Engineer: The target is a bacterial DUF1905 domain-containing protein, possibly just one domain of it, and the binder is a nanobody.

Target: MTGILKYDFSAKVWQYPSPGGWYFVSLPENIAKEIRANLKKEEEGWGRLKATAEIGKSQWKTAIWFDTKMNTYLLPLKAEIRKKENIFNGKIVDATILL

Starting nanobody: QLQLVESGGGLVQPGGSLRLSCAASGFTFNYGFMAWVRQPHGKGLEYIATIILSSGSTWYSDSVKGRFTISRDNAKNTLYLQMNSLKPEDTAMYYCARLNPADDDGTIDYKGQGTQVTVSS

This is the structural model for those sequences.
Amino acid sequence: MTGILKYDFSAKVWQYPSPGGWYFVSLPENIAKEIRANLKKEEEGWGRLKATAEIGKSQWKTAIWFDTKMNTYLLPLKAEIRKKENIFNGKIVDATILL
Amino acid sequence: QLQLVESGGGLVQPGGSLRLSCAASGFTFNYGFMAWVRQPHGKGLEYIATIILSSGSTWYSDSVKGRFTISRDNAKNTLYLQMNSLKPEDTAMYYCARLNPADDDGTIDYKGQGTQVTVSS
């Protein structure tokens, strides 16, 4: 069941500070609160929600992960998408999440 | 080269405890998404505990919740599984695994060779 809830937002790309570290955007607090309130028990098995993400012309299947330290969801940005959309650490991107 | 090496398995009586260790090398451990998975003989893999190493965020399957604790020592590049109140149904090969957080299916990127846990009288 994907694509029935749609969230648009802008966020700054960040990377874990290490060679080969994963890249993410963090969902804005207001959106994260809505997702948790609506889908709190839909987190399958791993503390994550399956999602379809869209940035620029790319749309791909992925998941968002709730991080208790940051108190929000993390959207990972895999290398193939970063290459296609010229995404780099610190860039502000417009993203869409379909849940 | 990436390596995950599990240790600490063995034979234990029901109700007993074991602590498994997973020594990791060949990648930046501190920012990994890691799991313990197990495979009873002749059966499929079961994901039992997951951790985001940077934040310490954890998840447990219902079969182990309250009995097992996943943890890590980022300075030692080591993942742990404390297993308490062990039952015969916990008998399995236990694997340390690194996850690809971006895959929608929760793909295991790397899995160690495993350490056997046997719970028997």

Where does the nanobody sit?

Analyst: On strands and loops that present aromatic residues, including the target's Tyr16, Trp22, Trp46 and Trp65, alongside charged ones such as Arg48 and Asp67. Numbering runs sequentially along each chain, with no antibody scheme. All structures and changes in binding here are predictions, not measurements.

Engineer: What does Gly106Thr do in the nanobody?

Analyst: Gly106 only grazes target Arg48. The mutant is predicted to bind more weakly than the start. Threonine finds no steady partner, so contacts explain little; the loop may need glycine's flexibility.

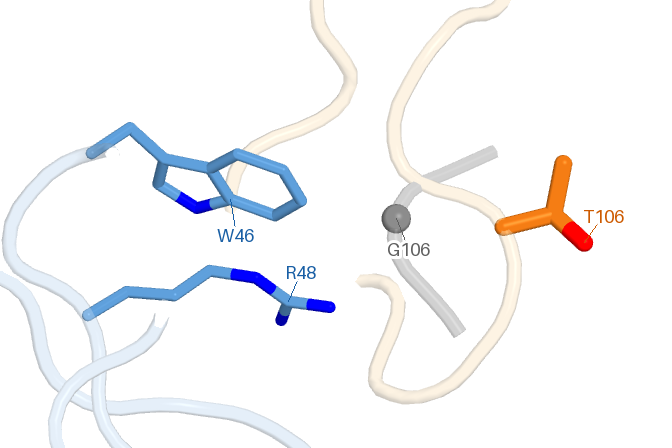
Gly106Thr near target Trp46 and Arg48, with the old side chain gray, the new one orange and target residues blue. In every panel, a dashed line is a polar contact in that particular model; only those that persist from model to model count as bonds in the text.

Engineer: And Asp103Leu?

Analyst: Asp103 hydrogen-bonds to target Arg48 through its backbone. Predicted affinity is about unchanged, so the start remains the running best. Leucine keeps that bond, which suggests the side chain matters little.

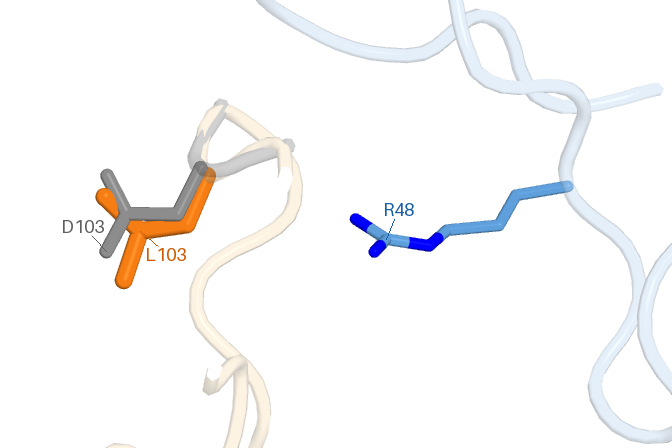
Asp103Leu beside target Arg48.

Engineer: What about Pro101Trp?

Analyst: Pro101 rests against target Trp22 and Trp65, and its backbone hydrogen-bonds to Trp65. The modelled interaction gets far weaker. No reliable pose emerges, perhaps because tryptophan is too bulky for the space proline fills.

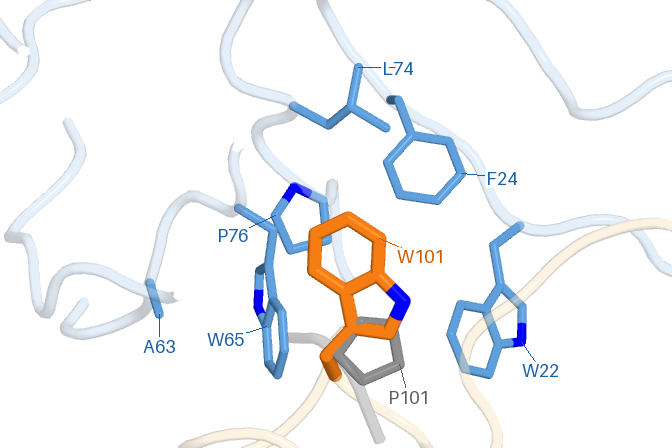
Pro101Trp among target Trp22, Phe24, Trp65 and Pro76.

Engineer: How does Asp104Met fare?

Analyst: Asp104 lies against target Lys61 and Thr62, with a backbone hydrogen bond to Arg48. The mutant comes out level in the prediction and is set aside. Methionine keeps those contacts and reaches target Lys50, so the negative charge seems dispensable, while extra reach alone brings no evident benefit.

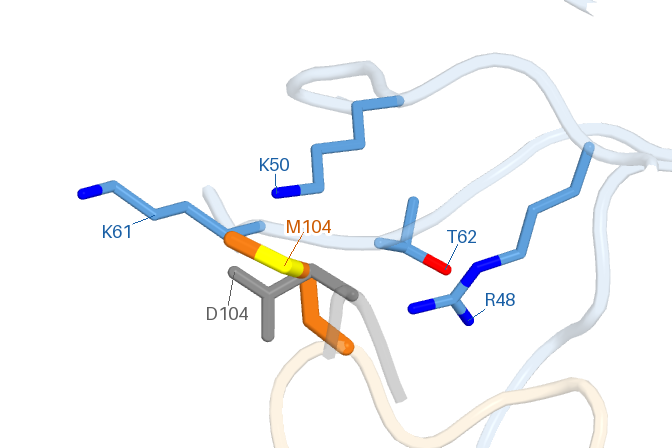
Asp104Met with target Arg48, Lys50, Lys61 and Thr62.

Engineer: What happens with Ser57Gln?

Analyst: Ser57 hydrogen-bonds to both the backbone and side chain of target Thr68. Predicted affinity is lower. Glutamine bonds to the backbones of target Phe66 and Thr68 but loses the side-chain bond, and may be too long to sit comfortably.

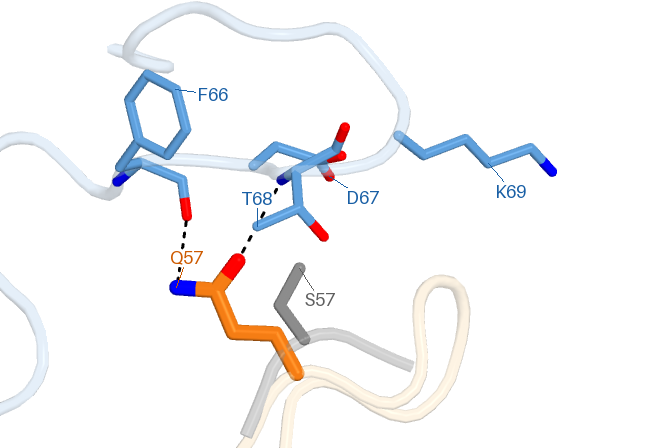
Ser57Gln alongside target Phe66, Asp67, Thr68 and Lys69.

Engineer: And Trp59Ser?

Analyst: Trp59 leans on target Gly45 and Trp46. This mutant is predicted to bind more tightly and becomes the running best, so Ser59 carries forward. Serine only brushes target Trp46 and Gly47, but elsewhere binder Phe33 meets target Tyr16, binder Ile52 meets target Asp67, and binder Ser57 bonds to the target's Phe66 backbone. Removing the large ring probably lets its neighbours settle in.

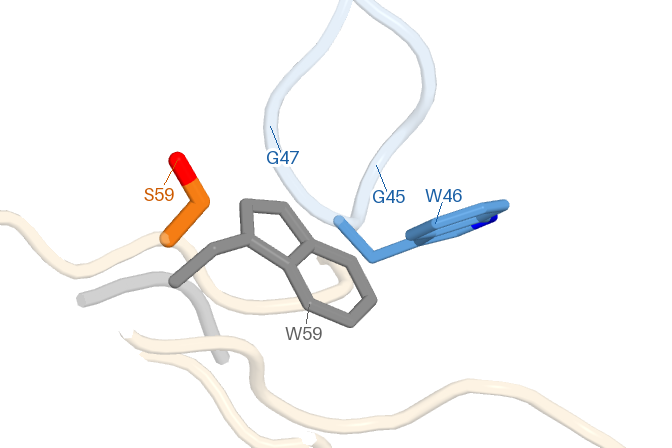
Trp59Ser next to target Gly45, Trp46 and Gly47.

Engineer: On that background, what does Ser57Tyr do?

Analyst: Ser57 now touches target Asp67 as well as bonding to the Phe66 backbone. The mutant comes out far behind in the prediction. Tyrosine lies against target Thr68 instead, while binder Ile52 loses target Asp67 and binder Ser55 loses both Asp67 and Lys69. The ring seems to pry the two loops apart.

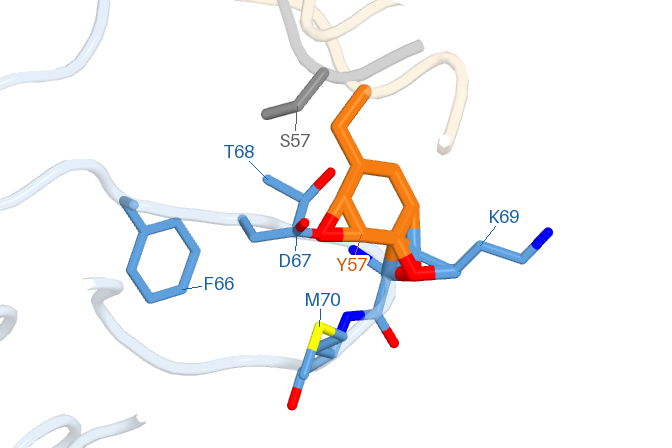
Ser57Tyr with the target stretch from Phe66 to Met70.

Engineer: How about Ser54Arg?

Analyst: Ser54 touches target Tyr16 and hydrogen-bonds to it. The modelled interaction holds about steady, and the swap is not kept. Arginine loses the bond but lies along target Tyr16 and Pro17, while binder Tyr31 trades target Ser18 for Gly21 and a bond to the Pro17 backbone. Gains and losses plausibly cancel.

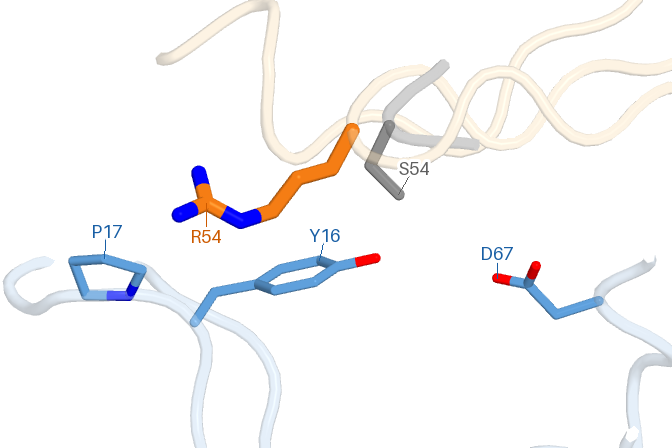
Ser54Arg near target Tyr16, Pro17 and Asp67.

Engineer: What comes of Phe33Met?

Analyst: Phe33 sits against target Tyr16, Phe24 and Trp65. Predicted affinity is far lower, and the complex has no dependable pose. A flexible methionine probably cannot replace a flat, rigid ring in this aromatic cluster.

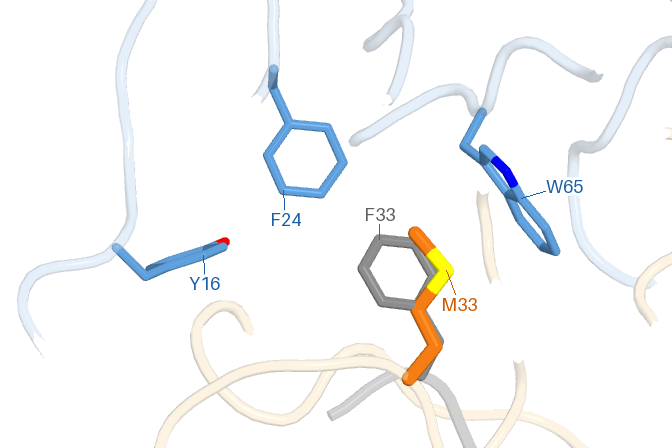
Phe33Met among target Tyr16, Phe24 and Trp65.

Engineer: And Ile52Met?

Analyst: Ile52 contacts target Asp67 in the running best. The mutant is predicted to bind far worse, with its placement uncertain. Both side chains are hydrophobic, so isoleucine's compact, branched shape may be what counts.

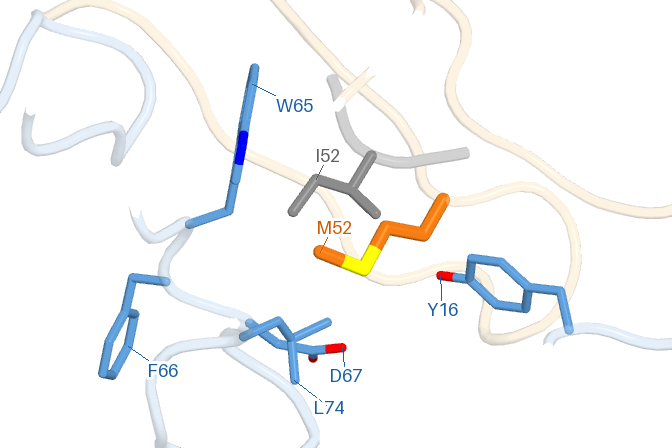
Ile52Met with target Tyr16, Trp65, Phe66 and Asp67.

Engineer: What does Ser55Ala do?

Analyst: Ser55 hydrogen-bonds to target Asp67 and touches Lys69. The modelled interaction gets much weaker, leaving no trustworthy pose. Alanine lacks only the hydroxyl, which points to that hydrogen bond as an anchor.

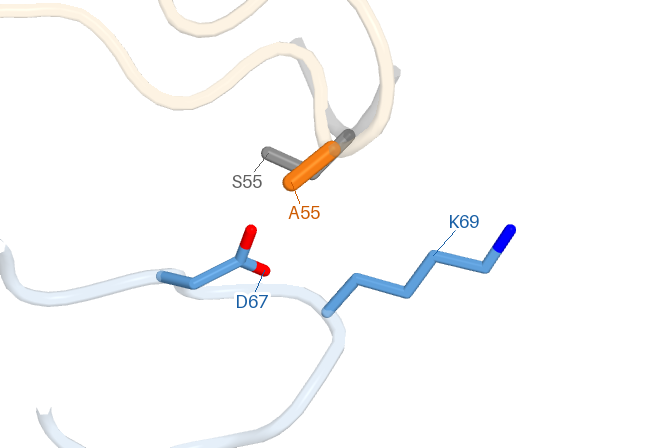
Ser55Ala laid onto the earlier design's pose, beside target Asp67 and Lys69.

Engineer: How does Ser57Met compare with the running best?

Analyst: It replaces the serine that meets target Asp67 and the Phe66 backbone, and predicted affinity is much lower. Methionine contacts target Trp46 and Gly47 instead. The interface shifts, gaining some contacts while binder Tyr31, Phe33 and Tyr47 lose target Ser18, Tyr16 and Trp46 respectively. Taken with glutamine and tyrosine, this suggests that position 57 has little room.

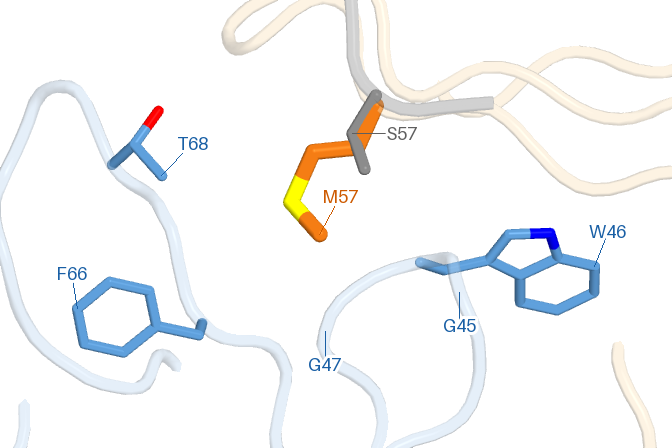
Ser57Met with the old binder laid onto the new pose, near target Trp46, Gly47, Phe66 and Thr68.

Engineer: What about Asn100Trp?

Analyst: Asn100 rests on target Trp22. The mutant is predicted to bind far more weakly. Without a credible pose the cause is unclear, though the large ring may crowd the loop that carries binder Pro101.

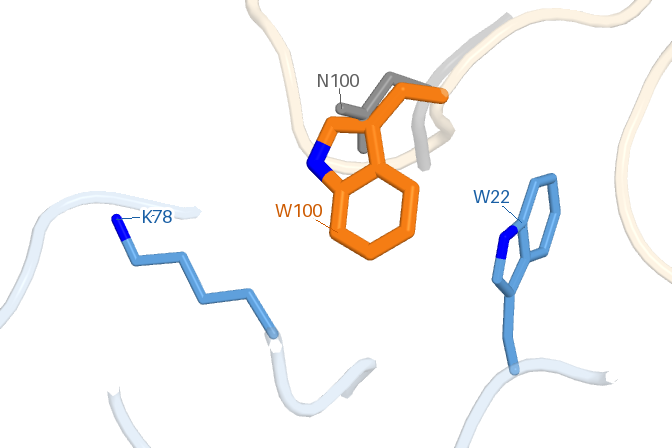
Asn100Trp near target Trp22 and Lys78.

Engineer: And Asp104Asn?

Analyst: Asp104 still touches target Lys61 and Thr62, its backbone bonded to Arg48. Predicted affinity hardly moves, so aspartate stays. Asparagine keeps the first two contacts and loses the bond. Again, the charge appears unimportant here.

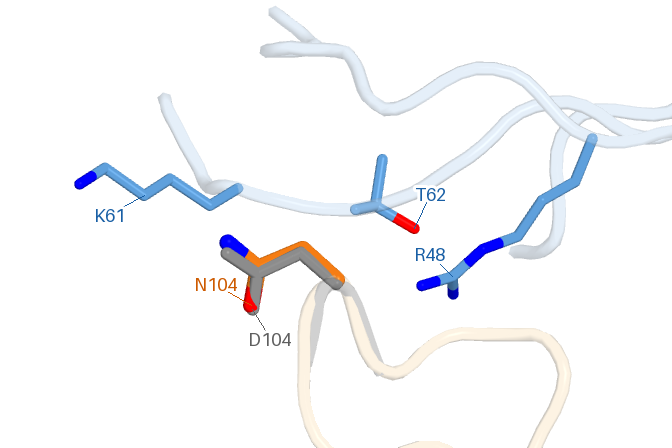
Asp104Asn with target Arg48, Lys61 and Thr62.

Engineer: What happens with Tyr31Ile?

Analyst: Tyr31 spans target Tyr16, Pro17 and Ser18. In the prediction, the mutant comes out far behind. Isoleucine loses Pro17, and binder Phe33 loses target Tyr16. Binder Thr50 and Ser57 also lose bonds to the target backbone, although Ser57 gains one to target Asp67. The broad ring probably helps hold the whole nanobody in position.

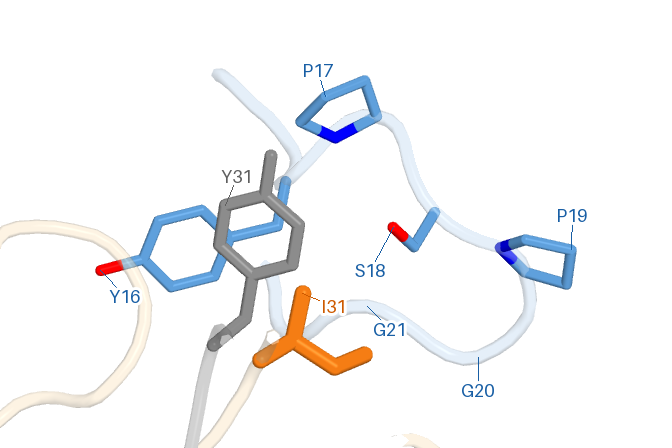
Tyr31Ile along the target loop from Tyr16 to Gly21.

Engineer: How about Ser55Asp?

Analyst: This is the serine that bonds to target Asp67 and touches Lys69. The mutant is predicted to bind much worse, and no pose is convincing. Like alanine, a charged aspartate cannot donate that hydrogen bond, and it may also repel Asp67.

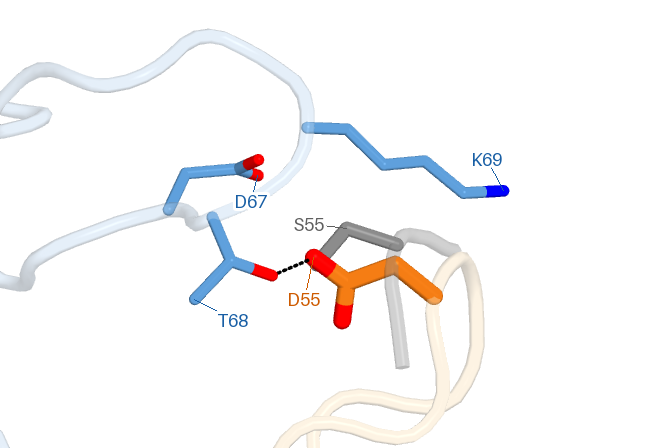
Ser55Asp beside target Asp67, Thr68 and Lys69.

Engineer: And Asp105Gln?

Analyst: Asp105 makes only glancing contact with target Arg48. The modelled interaction gets weaker. Glutamine just skims target Arg48 and Lys50, so contacts offer little explanation, but a negative charge may help near those basic residues.

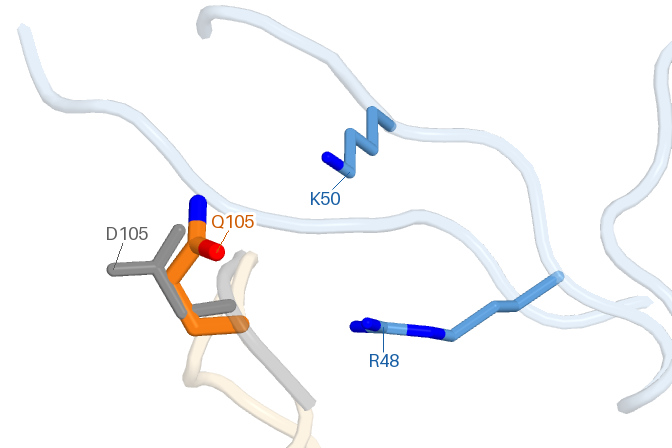
Asp105Gln near target Arg48 and Lys50.

Engineer: What does Pro101Leu do?

Analyst: Pro101 nestles against target Trp22 and Trp65, with its backbone bond to the latter. Predicted affinity is far lower, again without a reliable pose. Since leucine fares like tryptophan, the site probably needs proline's compact ring, its restraint on the backbone, or both.

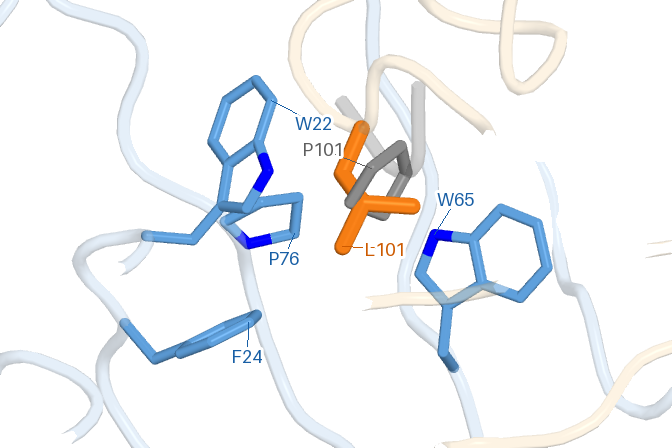
Pro101Leu among target Trp22, Phe24, Trp65 and Pro76.

Engineer: How does Asp104Gln fare?

Analyst: Asp104 has its contacts with target Lys61 and Thr62 and its backbone bond to Arg48. The mutant is predicted to bind better and becomes the running best. Glutamine keeps all of these, touches target Lys50, and hydrogen-bonds to the backbones of target Ala51 and Thr62, though binder Ser57 loses its bond to target Phe66. Methionine offers length and asparagine an amide, but the gain seems to require both.

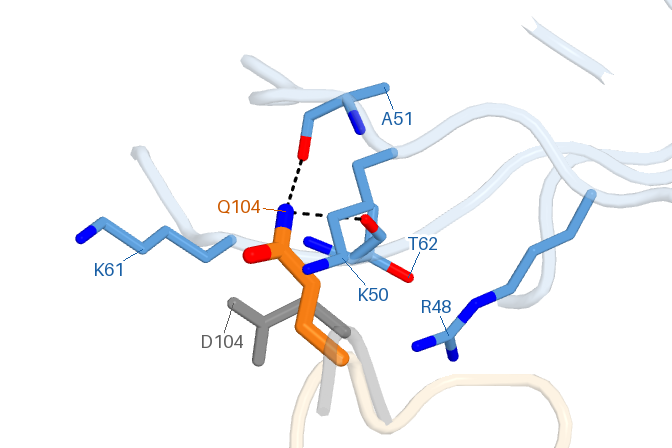
Asp104Gln with target Arg48, Lys50, Ala51, Lys61 and Thr62.

Engineer: Which design is best overall?

Analyst: The one carrying Trp59Ser and Asp104Gln. It is predicted to bind far more tightly than the start, and its interface is modelled with confidence.

Final nanobody: QLQLVESGGGLVQPGGSLRLSCAASGFTFNYGFMAWVRQPHGKGLEYIATIILSSGSTSYSDSVKGRFTISRDNAKNTLYLQMNSLKPEDTAMYYCARLNPADQDGTIDYKGQGTQVTVSS

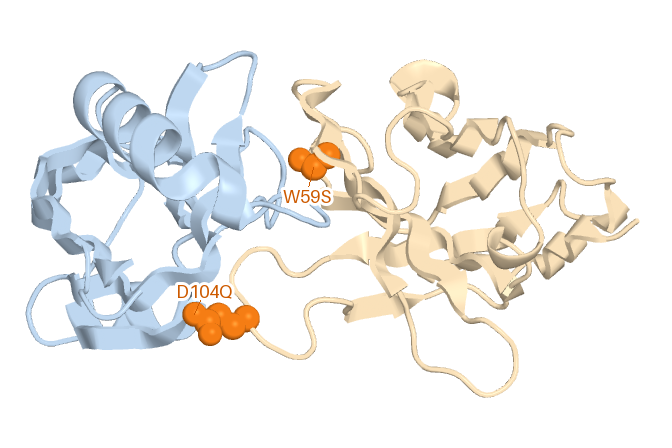
The whole final complex, with the target pale blue, the binder pale orange and the side chains that differ from the start as orange spheres.

Engineer: So what does this target want from a binder?

Analyst: The predictions favor aromatic rings at binder positions 31 and 33, facing the target's Tyr16 loop and Trp65, and proline at 101 against target Trp22 and Trp65. They also favor keeping the binder's branched Ile52, modestly sized Asn100, and small, hydrogen-bonding Ser55 and Ser57. Binder position 59 does better with serine than tryptophan, and 104 with an amide long enough to reach the target backbone. Positions 54 and 103 each tolerate the one swap tried.

On the binder, the predictions argue against adding bulk at 57, 100, 101 or 106, losing the hydroxyl at 55, removing the rings at 31 and 33, or neutralizing Asp105.